The target is cofilin from Chytridiomycetes.

Target sequence: MTTFFHFKGCSCGVTVNDSAIEAYQELKIKKKFRFITFRLSQDFKEIQIDKTVEKGEYADFVSALPADDCRYAVFDFAYDFPGSEVQRTKILFYVWSPDGAKIKQKMLYAASKDALRKKLDGTYTEIQCTDSSEVSYETVLEKVLRATS

Starting binder: QEEEIIEFLEEFDIEEFARYPNYRKGMLDFIKKQINRSKNKENKKRLKKILKRAKRVIKRIEREREREREREQ

Predicted complex (target, then binder):
Amino acid sequence: MTTFFHFKGCSCGVTVNDSAIEAYQELKIKKKFRFITFRLSQDFKEIQIDKTVEKGEYADFVSALPADDCRYAVFDFAYDFPGSEVQRTKILFYVWSPDGAKIKQKMLYAASKDALRKKLDGTYTEIQCTDSSEVSYETVLEKVLRATS
Amino acid sequence: QEEEIIEFLEEFDIEEFARYPNYRKGMLDFIKKQINRSKNKENKKRLKKILKRAKRVIKRIEREREREREREQ
Repeated sequence: MTTFFHFKGCSCGVTVNDSAIEAYQELKIKKKFRFITFRLSQDFKEIQIDKTVEKGEYADFVSALPADDCRYAVFDFAYDFPGSEVQRTKILFYVWSPDGAKIKQKMLYAASKDALRKKLDGTYTEIQCTDSSEVSYETVLEKVLRATS
Repeated sequence: QEEEIIEFLEEFDIEEFARYPNYRKGMLDFIKKQINRSKNKENKKRLKKILKRAKRVIKRIEREREREREREQ
């Protein structure tokens, strides 16, 4: 059995497509997108944009996560903070790894996460989720409030 | 399911994967997650063996890289 992947000549492993980094900056700085999903290329050498969504609610984001495949995502998460009339926003980084995804994909997404995360500066916290309960607005809000206070 | 995951990890080329610094923590975290989710004593034992081997491989590779840097000075 030769190598598991074709990483010959690659010093760091997976790369991040420049368009994915540019889209993130448009979400972060220009607020152009409400959320972005990312995927690994079929040969697992590159992280690419999957979807960019300018307007959508949290439920639209949850619906965009496939039951049988992994994704990374960023969401510009808006929430109410007690004692404030103005909603706060935090950019959250998600690792979506559902039980229905292939084992190889789950491992590769777990392993490739840091390559993407270090290109996505300014994310508030990381959400690891495997089902709709773990990614639900209420569950994520609890984690955000716990980290804020 | 769990047996398929363990068989995948037992055949997995940890040495090749661990050469890439970006993958080391994520690989260990994946294995730890499987240990925590398992309800079968024997399967936990197999997963803990895999985790130990992965940690040893990573430590050896990190030492080899440190020795190479020292020789280049």

All structures and binding effects here are computed predictions, not measurements.

Q: What happens with I5V and F30L? The binder's I5 rests on target I103, while its F30 lies against target K106, M107 and A110.

A: The predicted effect is strongly negative, and the binder has no reliable placement. Both edits shrink hydrophobic side chains, which may leave the target helix poorly covered.

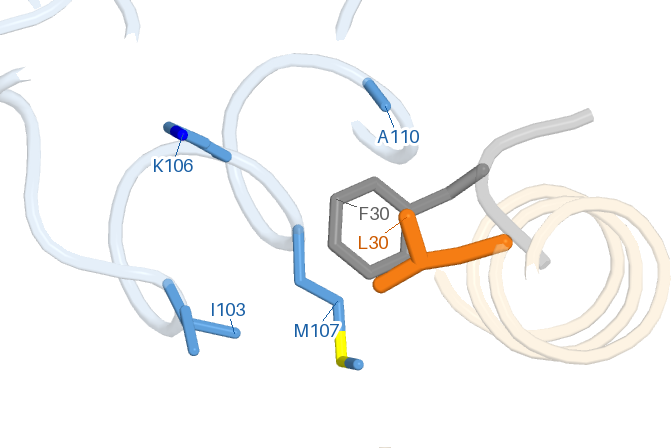
F30L beside target I103, K106, M107 and A110, with the old side chain gray, the new one orange and target residues blue. In every panel, a dashed line is a polar contact in that particular model; the text counts only contacts that most of the models share.

Q: What if F30L is paired with F17I, changing the ring in binder helix 2 that meets target L108 and A111?

A: This is predicted to weaken binding greatly, leaving the binding mode uncertain. Branched side chains may be unable to replace the rings' broad faces.

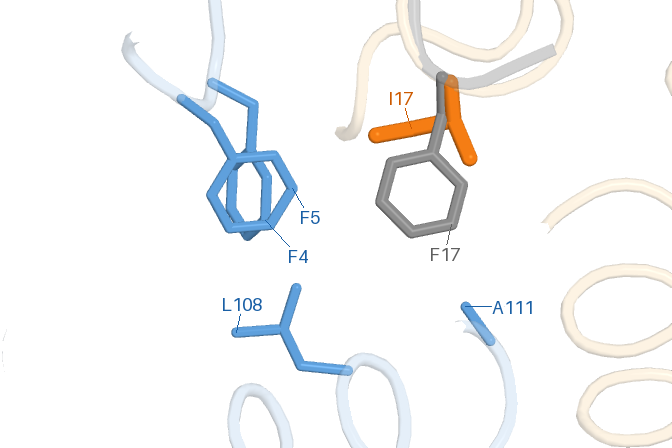
F17I, overlaid on the earlier pose, near target L108 and A111.

Q: How about F8H and F17V? The binder's F8 sits against target I103, K104 and M107, and its F17 against L108 and A111.

A: The calculation strongly disfavors the pair and settles on no clear complex. Histidine is more polar and valine much smaller, so either could erode hydrophobic packing.

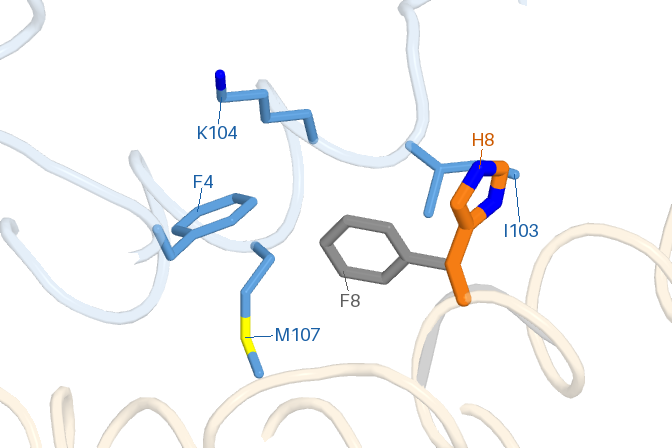
F8H, overlaid on the earlier pose, near target I103, K104 and M107.

Q: What do F8L and K25L do? One replaces the ring on target I103, K104 and M107; the other removes a positive charge near target K113.

A: Predicted binding is far weaker, with no dependable pose. Any relief from charge repulsion seems to be outweighed, perhaps by the loss of the ring.

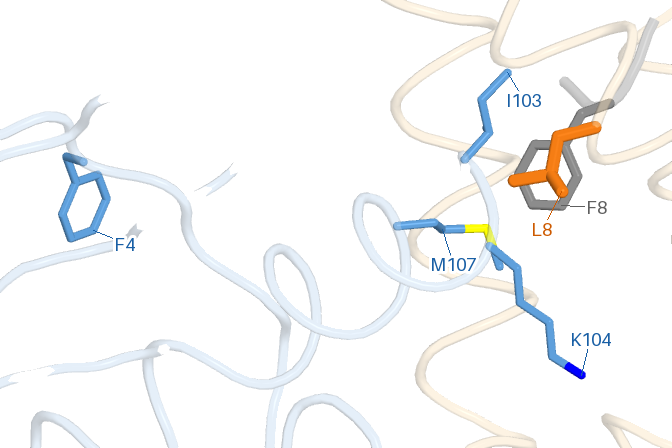
F8L beside target I103, K104 and M107.

Q: Neither E3 in binder helix 1 nor K33 in helix 3 touches the target steadily. What comes of E3R and K33R?

A: The predicted effect is positive, and both edits enter the working design. R3 makes no lasting contact and R33 only grazes target Q128, so the contacts do little to explain the gain.

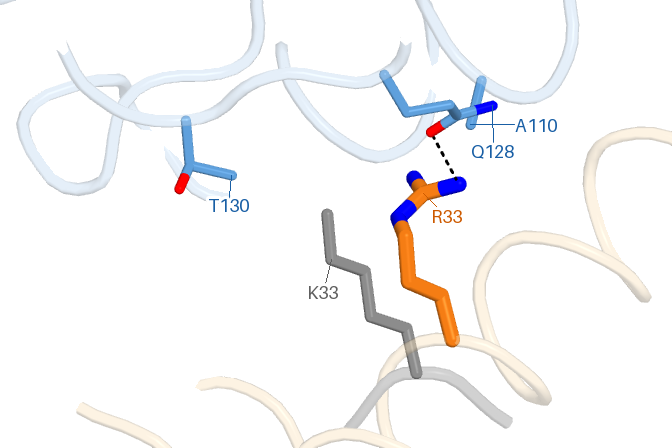
K33R near target A110, Q128 and T130.

Q: What about Y20F and Y23F? In the working design, Y20 hydrogen-bonds to the backbone of target F7 and lies on S11, C12 and G13. The binder's Y23 bonds to the backbone of target V14 and also meets A111 and S112.

A: The pair is disfavored by the calculation. Both new rings touch target C12, and F23 still reaches A111, but the hydrogen bonds are gone. Only the hydroxyls were removed, suggesting that at least one helps anchor the target's loop.

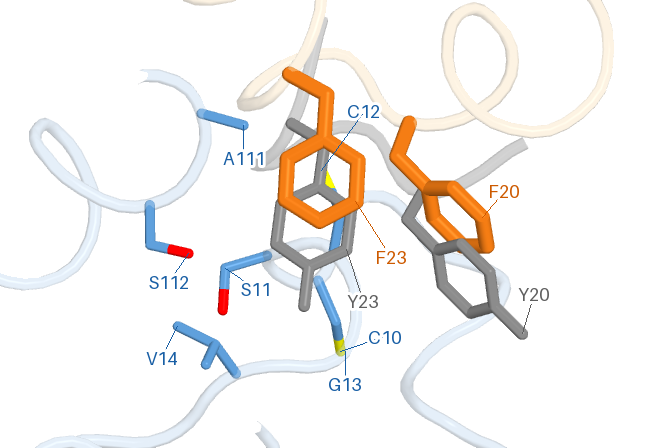
Y20F and Y23F near target C12, G13, V14 and A111.

Q: How do D13E, M27A and F30I fare? The binder's D13 is a loop residue without a steady partner, M27 touches target M107, and F30 covers target K106, M107 and A110.

A: They are predicted to weaken binding sharply, and no convincing pose emerges. Trimming two side chains around target M107 is a likelier cause than the conservative loop edit.

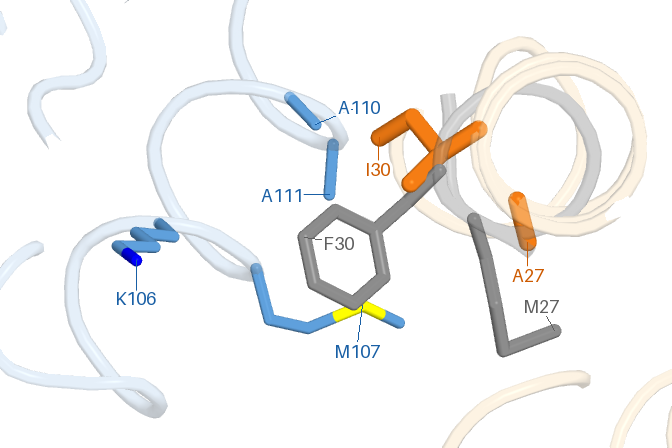
F30I and M27A, overlaid on the earlier pose, near target K106, M107 and A110.

Q: What follows from I5Y and F8L? Both old residues touch target I103, and F8 also reaches K104 and M107.

A: The predicted effect is large and negative. Y5 adds target K106, but L8 keeps only I103. Elsewhere, the binder's F30 gains target I103, its R33 settles on Q128 but nears the like-charged K113, and its R37 loses a salt bridge to D99. A ring at position 5 apparently cannot make up for one lost at 8.

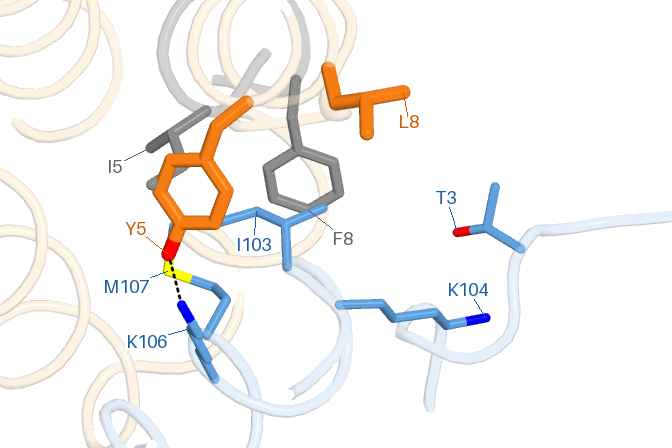
F8L and I5Y beside target I103, K104, K106 and M107.

Q: The binder's L9 brushes target M107, and its loop residue F12 presses against it. What do L9Y and F12Q do?

A: The calculation heavily disfavors them and cannot place the binder reliably. Polar glutamine may be a poor partner for methionine, or tyrosine may crowd the site.

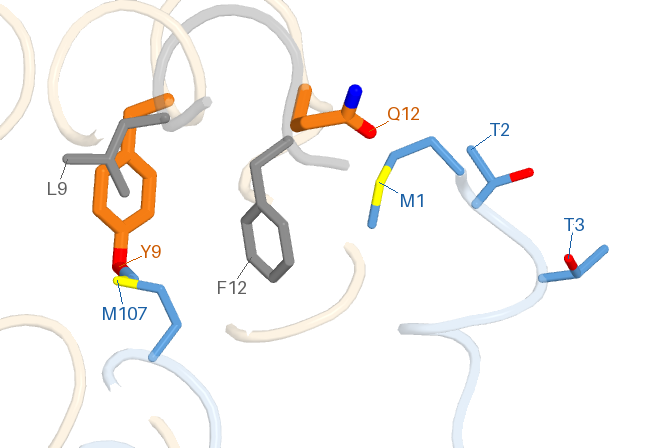
F12Q and L9Y near target M1, T2, T3 and M107.

Q: What about E16N, F30S and R37S? The binder's E16 has no steady contact, F30 covers target K106, M107 and A110, and R37 pairs with target D99.

A: Binding is predicted to be much weaker, with the pose unresolved. Serine can replace neither a large nonpolar surface nor a positive charge, and either loss could matter.

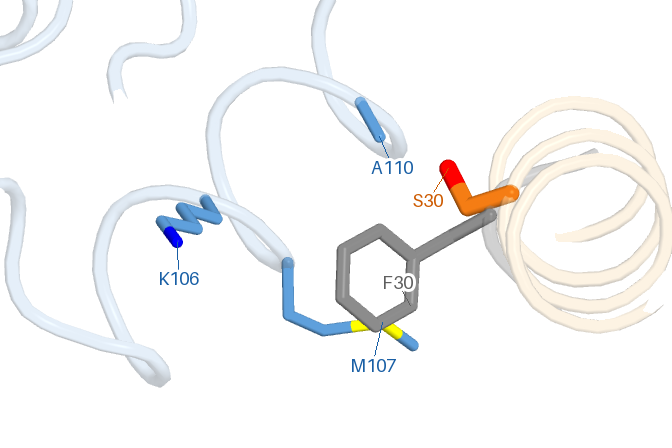
F30S, overlaid on the earlier pose, near target K106, M107 and A110.

Q: In binder helix 3, N22 hydrogen-bonds to the backbone of target C12, and D29 forms a salt bridge with target K113. What happens when N22Q and D29E lengthen each by one carbon?

A: The edits are predicted to strengthen binding and join the working design. Q22 lies on target G13 and bonds to the backbone of V14, while E29 has no steady partner in this model. Glutamine's reach may suit the loop better, though the trial cannot separate the two edits.

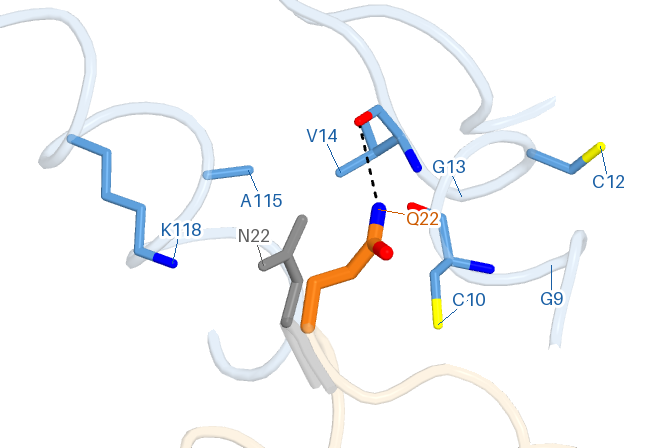
N22Q beside target C12, G13 and V14.

Q: How do R19L and G26M fare? The binder's R19 makes no regular contact, and G26 only skims target A110 and A111.

A: The predicted effect is strongly negative, with no trustworthy pose. Glycine may let the two helices approach more closely than a methionine would allow.

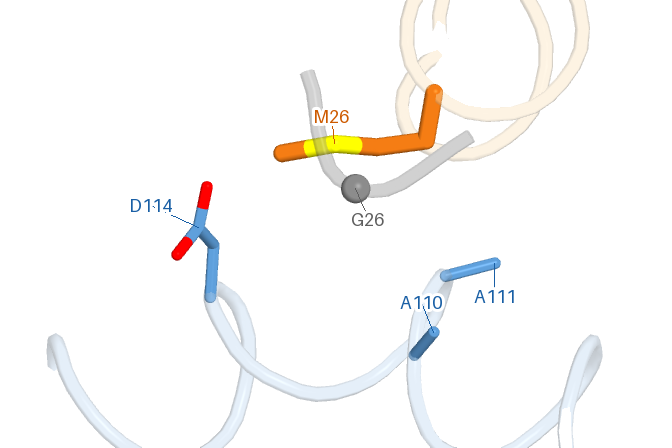
G26M near target A110, A111 and D114.

Q: What comes of F8M, M27I and R33D? The binder's F8 touches target I103, K104 and M107, M27 also meets M107, and R33 now hydrogen-bonds to target Q128.

A: This set is strongly disfavored by the calculation. M8 and I27 keep the same partners, but D33 lets go of Q128. The binder's F17 also loses target M107, and its R37 loses D99. The charge reversal, a looser hydrophobic fit or both could be responsible.

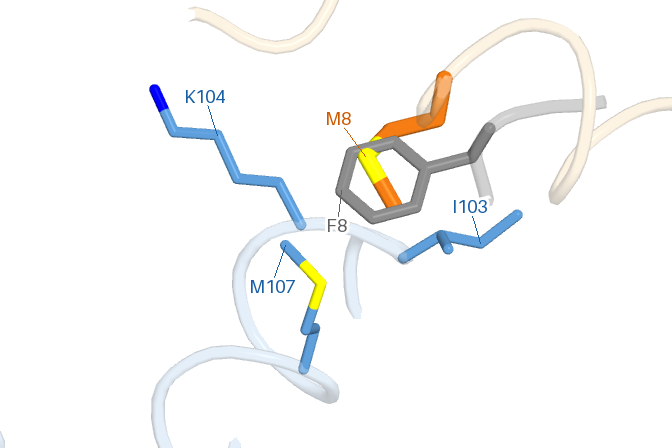
F8M beside target I103, K104 and M107.

Q: And G26V with F30E? The glycine lies just within reach of target A110 and A111, and the ring covers K106, M107 and A110.

A: Predicted binding falls steeply, and the binder's position becomes uncertain. Valine probably crowds a tight spot, while glutamate would put a charge on a largely nonpolar surface.

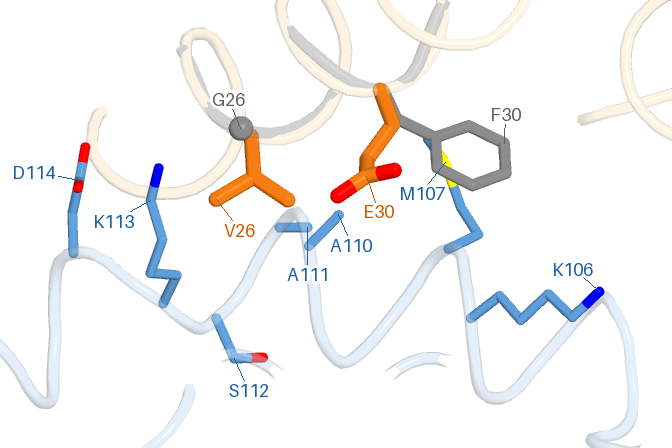
F30E and G26V, overlaid on the earlier pose, near target M107, A110 and A111.

Q: What do M27F, R33F and N40K do? The binder's M27 touches target M107, R33 rests on and bonds to target Q128, and loop residue N40 has no steady contact.

A: The calculation favors them, and all three pass into the working design. F27 stays on target M107, F33 spreads over Q128 and T130, and K40 remains free. The binder's K25 also gains a salt bridge to target D114. Broader packing by the rings plausibly helps, though no edit is tested alone.

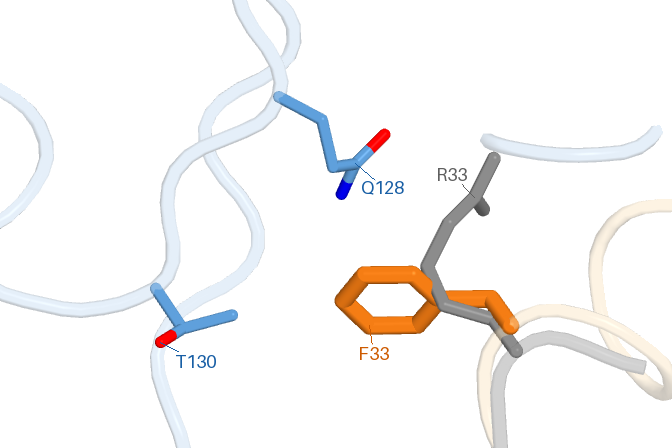
R33F beside target Q128 and T130.

Q: What about E42K and V57I, at two positions in binder helix 4 without steady target contacts?

A: Predicted binding is about the same, so the working design stays as it is. Neither new side chain engages the target, which probably explains the indifference.

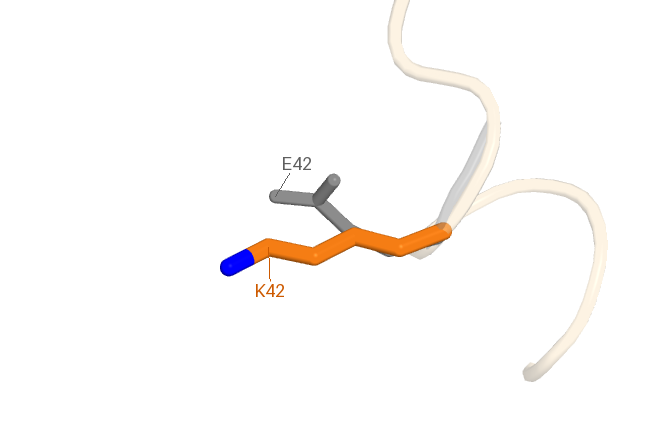
E42K, with no target residue close enough to draw.

Q: How does E42K fare alongside I5T and Q34N? Of the old residues, only I5 has a steady partner, target I103.

A: The predicted effect is neutral, and the edits are not kept. T5 makes only glancing contact with I103, suggesting that close packing here is dispensable.

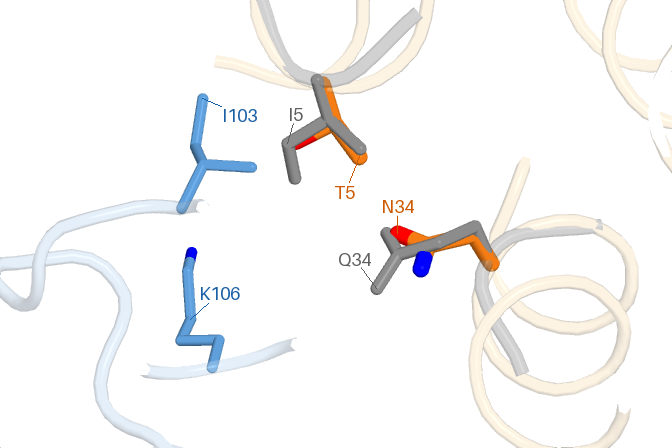
I5T and Q34N near target I103 and K106.

Q: What if I5T comes with E16G and N36R? The binder's I5 rests on target I103, E16 brushes target F7, and N36 has no regular partner.

A: The calculation finds little difference, and the working design is unchanged. T5 sits against I103, and neither G16 nor R36 holds a contact. The binder's Y20 gains a hydrogen bond to the backbone of target F7, without evident net benefit.

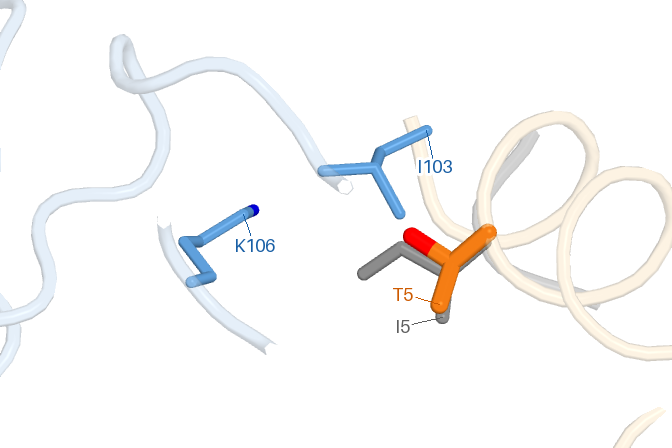
I5T beside target I103 and K106.

The best design carries E3R, N22Q, M27F, D29E, K33F (by way of arginine) and N40K. It is predicted to bind far more strongly than the start, with a confidently modelled interface.

Final binder: QEREIIEFLEEFDIEEFARYPQYRKGFLEFIKFQINRSKKKENKKRLKKILKRAKRVIKRIEREREREREREQ

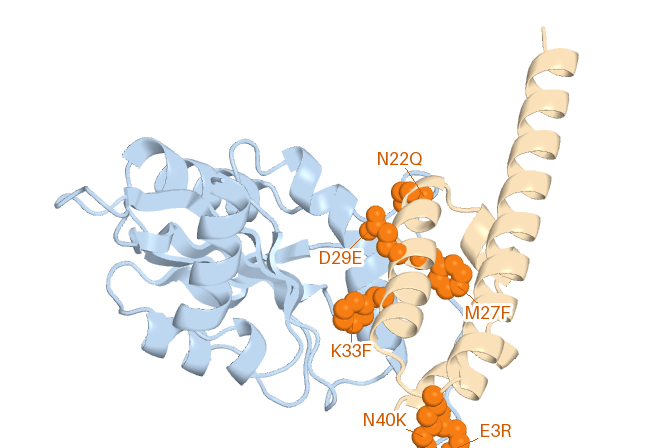
The final complex, with the target pale blue, the binder pale orange and side chains that differ from the start as orange spheres.

The predictions favor a binder that surrounds the target's helix from I103 to A111 with aromatic rings. The binder's F8, F12, F17, F27 and F30 all meet target M107, and its F33 extends the cover to Q128 and T130. Along the target's loop, they favor tyrosines at binder positions 20 and 23, whose hydroxyls can bond to backbone, with glutamine at 22. Complementary charges line the edge: in the final model, the binder's K25, E29 and R37 pair with target D114, K113 and D99, respectively.

Binder position 5 tolerates threonine, and the helix 4 edits matter little. The things to avoid appear to be smaller or polar replacements for F8, F12, F17 and F30, added bulk at G26, and removal of both tyrosine hydroxyls, though each of these lessons rests on edits made in combination.